# Side-chain changes in a nanobody against an Ssb-like OB fold

The starting design was a nanobody (VHH) that sat against the Ssb-like OB fold single-stranded DNA binding protein of Candidatus Pacearchaeota, mainly through its CDR3 loop. All structures and outcomes described here came from computational prediction and assessment of the interface, not from measurement.

Target sequence: MKVAELKAGEGKVDVVVTIKSKEEPRSMIKFGKELVLCNAVAEDDSGEIKLTLWNADATRVSKGDKVHITNGYVSEFQGERQLTAGKFGKIEVLEEAEE

Starting nanobody: DVQLVESGGGLVQAGGSLRVSCAASGRTSSIEAMGWFRQAPGKEREFVAAIDWRDGSTYYADSVKGRFTISRDSAKNTVYLQMNSLKPEDTAVYYCAADSNLAYGTPDDDVAWDYWGQGTQVTVSS

Predicted complex (target, then binder):
Amino acid sequence: MKVAELKAGEGKVDVVVTIKSKEEPRSMIKFGKELVLCNAVAEDDSGEIKLTLWNADATRVSKGDKVHITNGYVSEFQGERQLTAGKFGKIEVLEEAEE
Amino acid sequence: DVQLVESGGGLVQAGGSLRVSCAASGRTSSIEAMGWFRQAPGKEREFVAAIDWRDGSTYYADSVKGRFTISRDSAKNTVYLQMNSLKPEDTAVYYCAADSNLAYGTPDDDVAWDYWGQGTQVTVSS
Repeated sequence: MKVAELKAGEGKVDVVVTIKSKEEPRSMIKFGKELVLCNAVAEDDSGEIKLTLWNADATRVSKGDKVHITNGYVSEFQGERQLTAGKFGKIEVLEEAEE
Repeated sequence: DVQLVESGGGLVQAGGSLRVSCAASGRTSSIEAMGWFRQAPGKEREFVAAIDWRDGSTYYADSVKGRFTISRDSAKNTVYLQMNSLKPEDTAVYYCAADSNLAYGTPDDDVAWDYWGQGTQVTVSS
């Protein structure tokens, strides 16, 4: 699939994208557990999409990495698409950023 | 809102089996996943199993794989946990959970689940 083809409400997303940019991770604590969140921008040759990284993904995925997202989910917030691996999806780093 | 009611807990001997169930009511059309957590005295609440309500895919904690089976009856908005080969360390309060937003968190993050039952006690004696 290509980024330009993704639509809000779509599940079982399978895409290969490059991390264009990544914001500072944020965290919150509830019931004694930390939930880590990081907002990023992912891209391919068709376009860009906002990407939400959760927990370990928020720290192990870096700007410039090429990643494969499987069983992902696309949501919408304020008219803008947001991609994530979601509750049951996975992000695999295919190629680490050079340098 | 969504209300979750667990049932089927009890006392069982090690090596035995028990089935717990959780019925959802209220605004159940919003449910996208259901699952089970458990909490033993003095321990953190831990993930046990989940089922993706959209396609029926199942997910298990390593500690229960091969012994526990999660299943559903979508017409009754009910999820089941069949627990076989029970061990004393499986003793806990078992909590049903439901989620309406699969874009949020991961299954083992209890903060990522929207609705919770009151729990049912499972006690495995040696």

Residues are numbered sequentially along each chain, not by an antibody scheme. CDR3 surrounded target Lys87 with backbone hydrogen bonds and a salt bridge from Asp99, while binder Ala33, Ala50, Asp52 and Tyr59 gathered around target Phe88. Each design was made from, and compared with, the best so far, termed the incumbent.

## Design 1: P107K

Pro107 in CDR3 rested against target Lys87 and Phe88. With lysine in its place, the binder's predicted hold tightened greatly, and this design became the incumbent. Lys107 still met Phe88 and formed a main-chain hydrogen bond with Lys87. Proline lacks an amide hydrogen and constrains the backbone, so the benefit may have come from the main chain more than the charge.

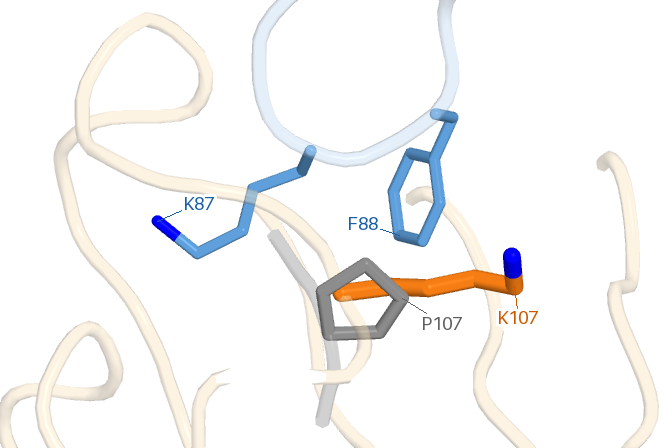
P107K beside target Lys87 and Phe88, with the old side chain gray, the new one orange and target residues blue. In every panel, a dashed line is a polar contact in that particular model; only those that persist from model to model count as bonds in the text.

## Design 2: W113T

Threonine replaced CDR3 Trp113, which lay against target Lys87. Predicted affinity fell far below the incumbent's. Thr113 only grazed Lys87, suggesting that the broad indole had been needed to cover the lysine.

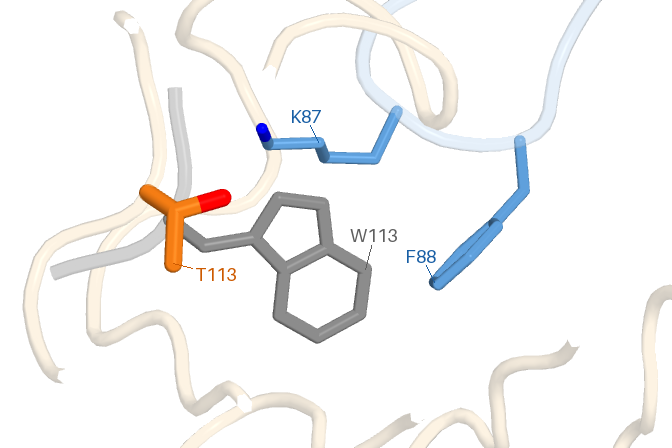
W113T with target Lys87 and Phe88.

## Design 3: V111W

Val111 in CDR3 touched target Lys30 and Lys33, with a backbone hydrogen bond to the former. The tryptophan variant came out behind in computed affinity. Trp111 reached target Lys30, Phe31, Leu35 and Trp54, but its backbone bond disappeared, as did those from binder Asn101 and Gly105 to target Lys87. The larger ring probably displaced the loop.

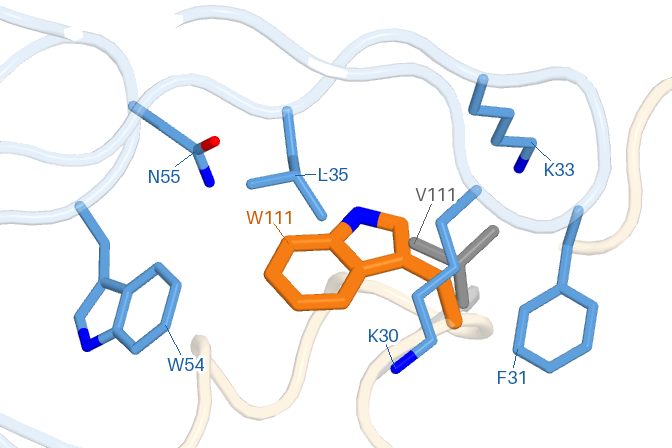
V111W among target Lys30, Phe31, Lys33, Leu35 and Trp54.

## Design 4: L102W

CDR3 Leu102 contacted target Tyr73, Lys87 and Phe88 and shared a main-chain hydrogen bond with Lys87. In the model, tryptophan here left the nanobody much worse at binding. No reliable placement emerged, so contacts could not explain the loss, although the rigid ring may have been too bulky.

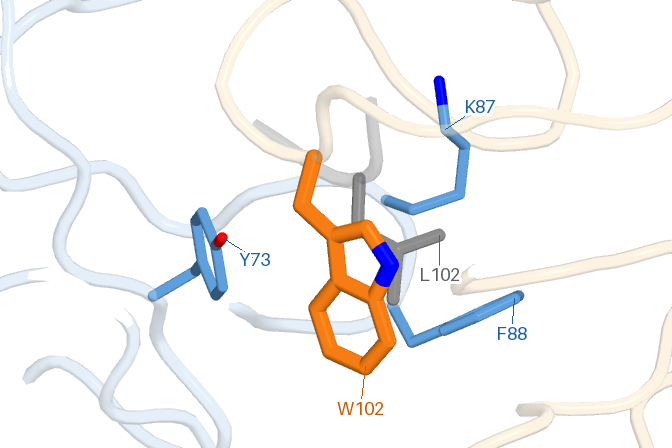
L102W with target Tyr73, Lys87 and Phe88.

## Design 5: L102I

The same leucine, lying against target Tyr73, Lys87 and Phe88, was changed to its isomer. The predicted binding verdict was neutral, and Leu102 was kept. Ile102 lost Phe88 but preserved the other packing and the main-chain bond, which apparently sufficed.

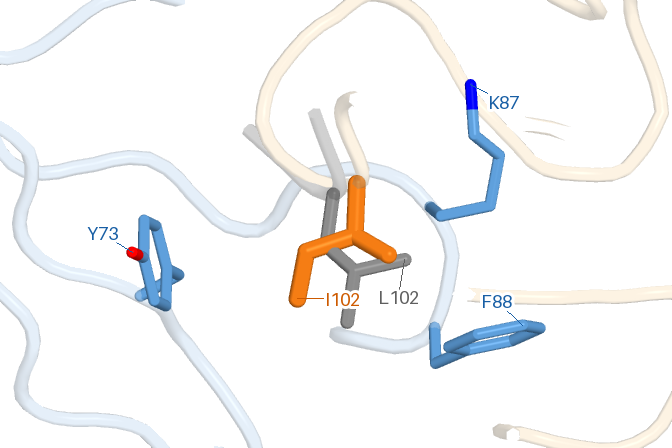
L102I with target Tyr73, Lys87 and Phe88.

## Design 6: A112Q

Ala112 in CDR3 bonded to target Lys87 through its backbone. With glutamine present, the modelled hold loosened. Gln112 kept that bond, added one to target Lys30 and touched Leu35, but binder Leu102 and Tyr104 parted from target Tyr73 and Leu35, respectively. The new contacts seemingly came at their neighbours' expense.

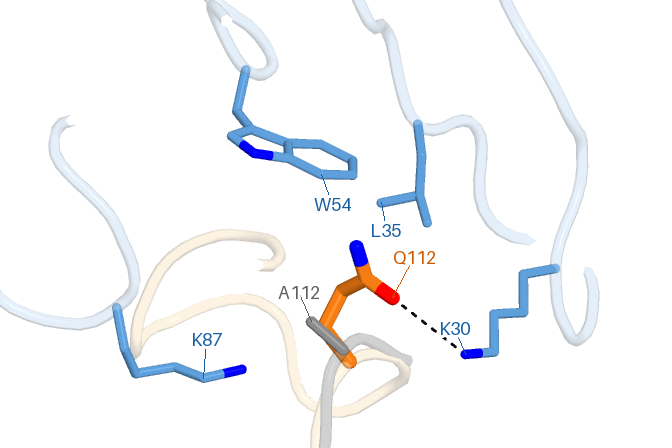
A112Q near target Lys30, Leu35, Trp54 and Lys87.

## Design 7: A50H

Histidine replaced CDR2 Ala50, which abutted target Phe88. Predicted affinity diminished sharply. His50 scarcely met Phe88, and binder Gly105 and Lys107 lost their main-chain bonds to target Lys87. A ring in the space of a methyl group probably pushed this central segment out of position.

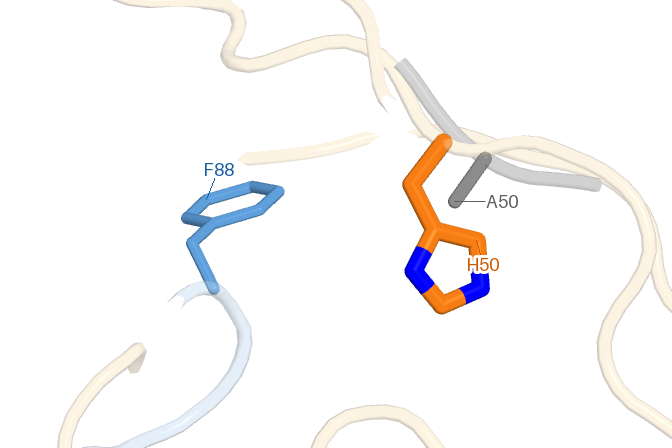
A50H beside target Phe88.

## Design 8: A50E, Y104R, T106Y and D110W

Binder Ala50 touched target Phe88. In CDR3, Tyr104 met target Leu35, Trp54 and Lys87, Thr106 skimmed the surface around target Trp54, and Asp110 formed a salt bridge with target Lys33. The combined variant came out far behind in predicted affinity. Its placement was uncertain, and no single change could be blamed, though a carboxylate beside Phe88 and removal of the salt bridge were plausible costs.

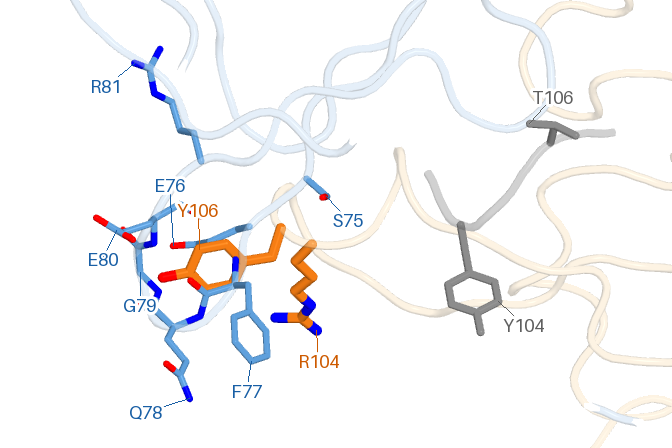
T106Y and Y104R, laid onto the earlier design's pose, with target residues Ser75 to Arg81.

## Design 9: Y104G

Binder Tyr104 lay across target Leu35 and Trp54, its backbone bonded to Lys87. In the model, glycine appeared to weaken binding. Gly104 made only glancing contact with Trp54. Contacts gained elsewhere, including a salt bridge from binder Glu44 to target Lys33, apparently could not repay the lost packing and hydrogen bond.

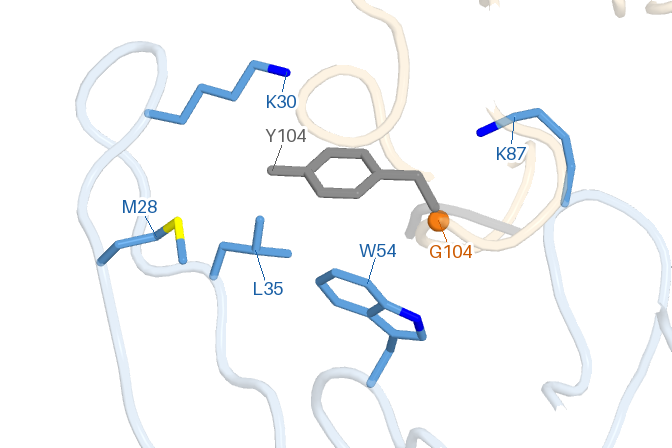
Y104G with target Lys30, Leu35, Trp54 and Lys87.

## Design 10: L102V, A103P, Y104M and G105K

These changes covered a CDR3 stretch whose backbone bonded to target Trp54, through Ala103, and to target Lys87, through Leu102, Tyr104 and Gly105. The computed verdict on binding was strongly unfavorable. No dependable complex was available to explain it, but adding a proline while removing a glycine may have distorted the turn.

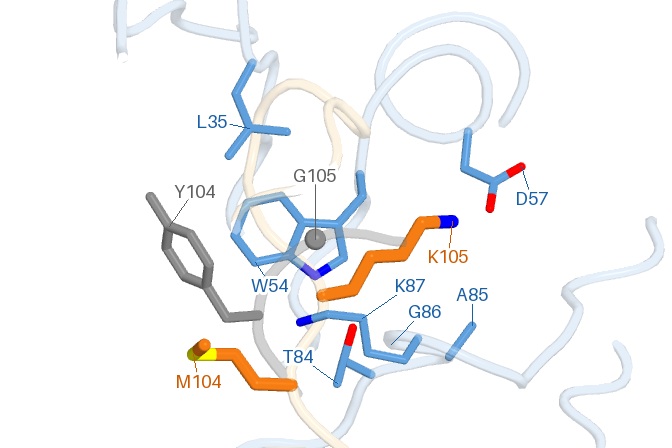
Y104M and G105K, laid onto the earlier design's pose, near target Leu35, Trp54, Asp57 and Lys87.

## Design 11: Y104F, G105L, V111A and A112M

Binder Tyr104, Gly105 and Ala112 made backbone bonds to target Lys87, and binder Val111 made one to target Lys30. With all of them changed, the predicted hold loosened severely. The binding geometry was unresolved. Loss of the flexible glycine was a possible cause, inseparable here from the other changes.

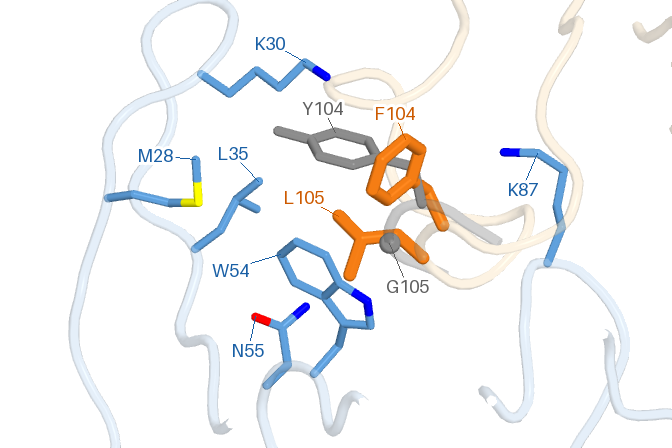
Y104F and G105L near target Leu35, Trp54, Asn55 and Lys87.

## Design 12: D52W, Y104L, K107F and D109S

Binder Asp52, in CDR2, and Lys107 both met target Phe88, while binder Tyr104 and Asp109 shared target Leu35 and bonded to Lys87 and Asn55, respectively. Computed affinity dropped steeply. The model offered no trustworthy contacts, so crowding of Phe88 by the added aromatic rings remained a conjecture.

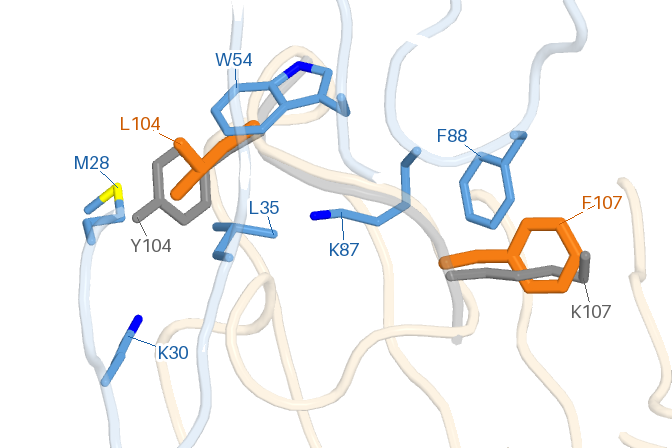
Y104L and K107F with target Leu35, Trp54, Lys87 and Phe88.

## Design 13: G105E

Gly105 in CDR3 shared a main-chain hydrogen bond with target Lys87. The glutamate variant finished far behind the incumbent in modelled affinity. Glu105 lost that bond, instead touching target Leu35 and Trp54 and bonding to Asn55, while binder Ala103 lost its bond to Trp54. The turn probably depended on glycine, consistent with the losses in designs 10 and 11.

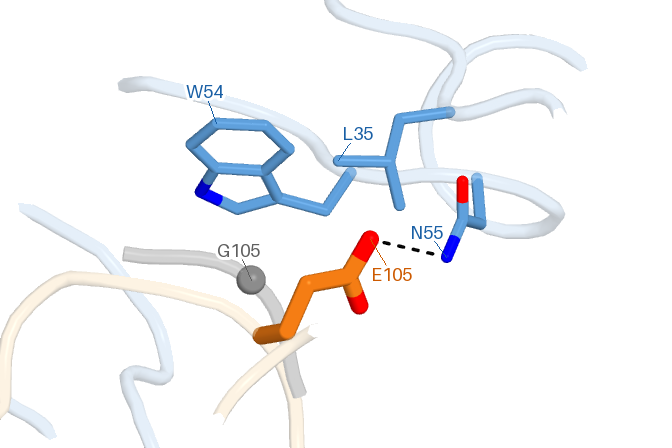
G105E against target Leu35, Trp54 and Asn55.

## Design 14: A50G, R54L, Y59L and G105S

In CDR2, Ala50 and Tyr59 touched target Phe88, Tyr59 also bonded to target Asn71, and Arg54 brushed the loop around target Gly9. Binder Gly105 bonded to target Lys87. In the model, changing them together left a much poorer binder. It could not be placed with confidence, although thinner packing around Phe88 and loss of Gly105 could both have contributed.

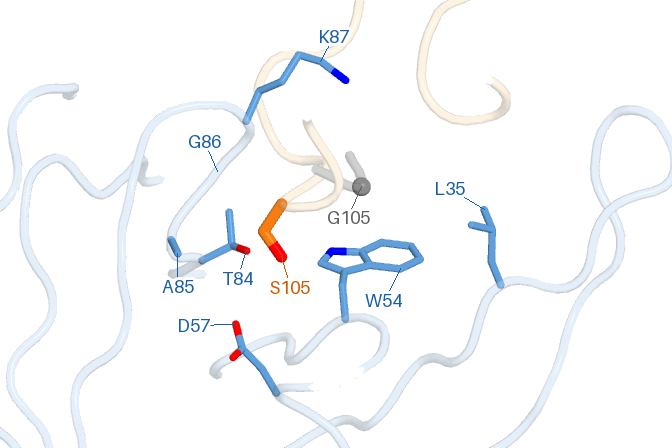
G105S near target Leu35, Trp54, Gly86 and Lys87.

## Design 15: D55Y

Tyrosine replaced CDR2 Asp55, which formed a salt bridge with target Lys12. The predicted binding verdict was favorable, and D55Y joined P107K in the incumbent. Tyr55 lay against target Gly11 and Lys12. A flat ring can cover the backbone that glycine leaves exposed, which was perhaps worth more than a surface ion pair.

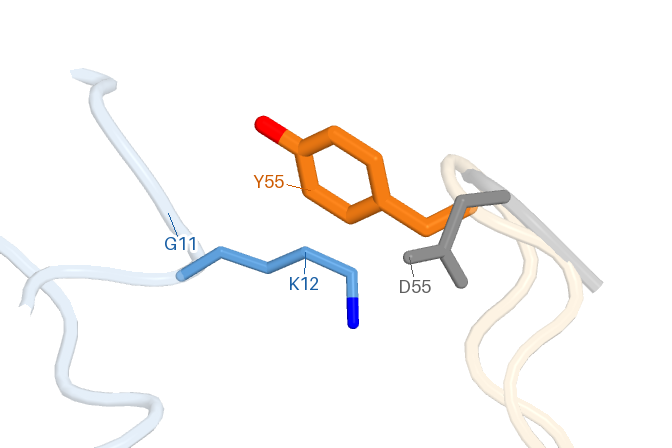
D55Y beside target Gly11 and Lys12.

## Design 16: L102R, A103G, Y104R and T106W

In CDR3, Leu102 contacted target Tyr73, Lys87 and Phe88, Ala103 bonded to target Trp54, and Tyr104 covered target Leu35 and Trp54. Binder Thr106 hardly reached the target. With these changes present, the predicted hold tightened, and all were carried into the incumbent.

Binder Trp106 now spread across target Trp54, Asn55, Ala56 and Asp57. Arg102 still met target Tyr73, and Arg104 still covered Leu35 and Trp54 despite the like charge of target Lys30 nearby. The backbone bonds of this stretch survived. Elsewhere, binder Asp114 gained a salt bridge to target Lys30 and framework Trp116 reached target Phe31, although some contacts, including binder Ala50 with target Phe88, were lost. Added packing on an intact turn was a plausible explanation, but no change was tested alone.

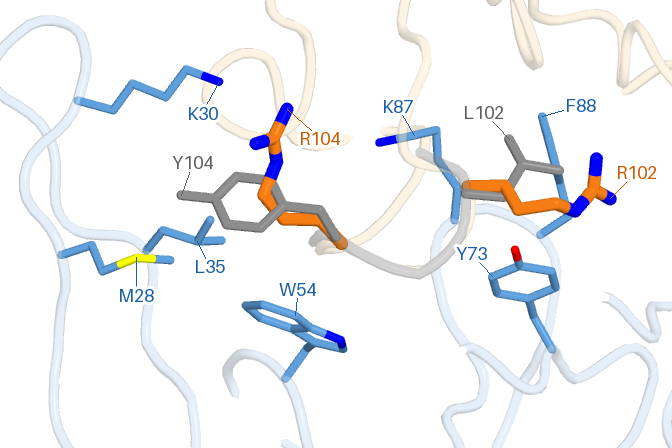
Y104R and L102R among target Lys30, Leu35, Trp54, Tyr73, Lys87 and Phe88.

## Design 17: Y55K

Lysine replaced binder Tyr55, which covered target Gly11 and Lys12. Predicted affinity diminished greatly, and tyrosine was retained. Lys55 found no stable partner, probably because it lacked the ring's flat surface and was repelled by Lys12.

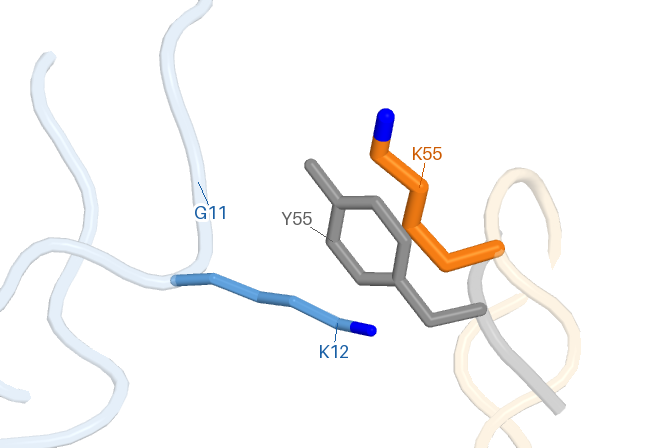
Y55K beside target Gly11 and Lys12.

## The resulting design and the target's preferences

Design 16 was the best overall, carrying D55Y, L102R, A103G, Y104R, T106W and P107K. Its interface was confidently modelled, and its predicted binding far exceeded that of the starting nanobody.

Final sequence: DVQLVESGGGLVQAGGSLRVSCAASGRTSSIEAMGWFRQAPGKEREFVAAIDWRYGSTYYADSVKGRFTISRDSAKNTVYLQMNSLKPEDTAVYYCAADSNRGRGWKDDDVAWDYWGQGTQVTVSS

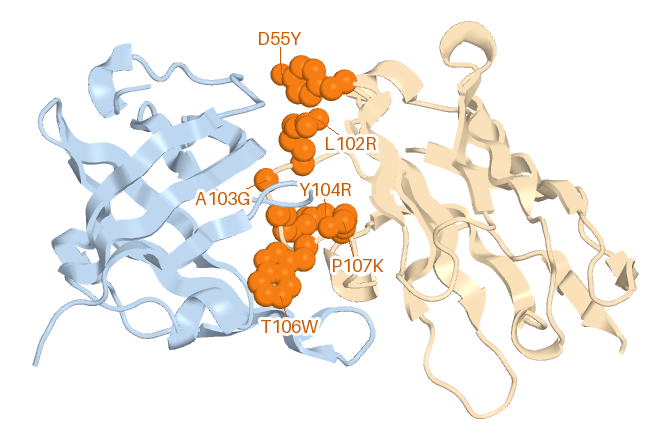
The final complex, with the target pale blue, the binder pale orange and side chains that differ from the start as orange spheres.

The predictions favored a binder built around target Lys87 and Phe88. Lys87 was held by CDR3 backbone hydrogen bonds, the acidic Asp99 and the broad ring of Trp113, an arrangement best served by glycine at binder position 105 and lysine rather than proline at 107. Phe88 was met by binder Ala33, Asp52 and Tyr59, with a small alanine preferred at nearby position 50.

Around this core, the predictions favored an aromatic ring at binder position 55 and accepted leucine or isoleucine at 102. Position 104 appeared to need a side chain long enough to cover target Leu35 and Trp54. Binder Arg102, Gly103, Arg104 and Trp106 were supported only as a set. The models disfavored lysine at binder position 55, tryptophan at 102 or 111, and glutamine at 112. Extra side-chain contact was generally not predicted to help when it cost the loop its backbone hydrogen bonds to target Lys87.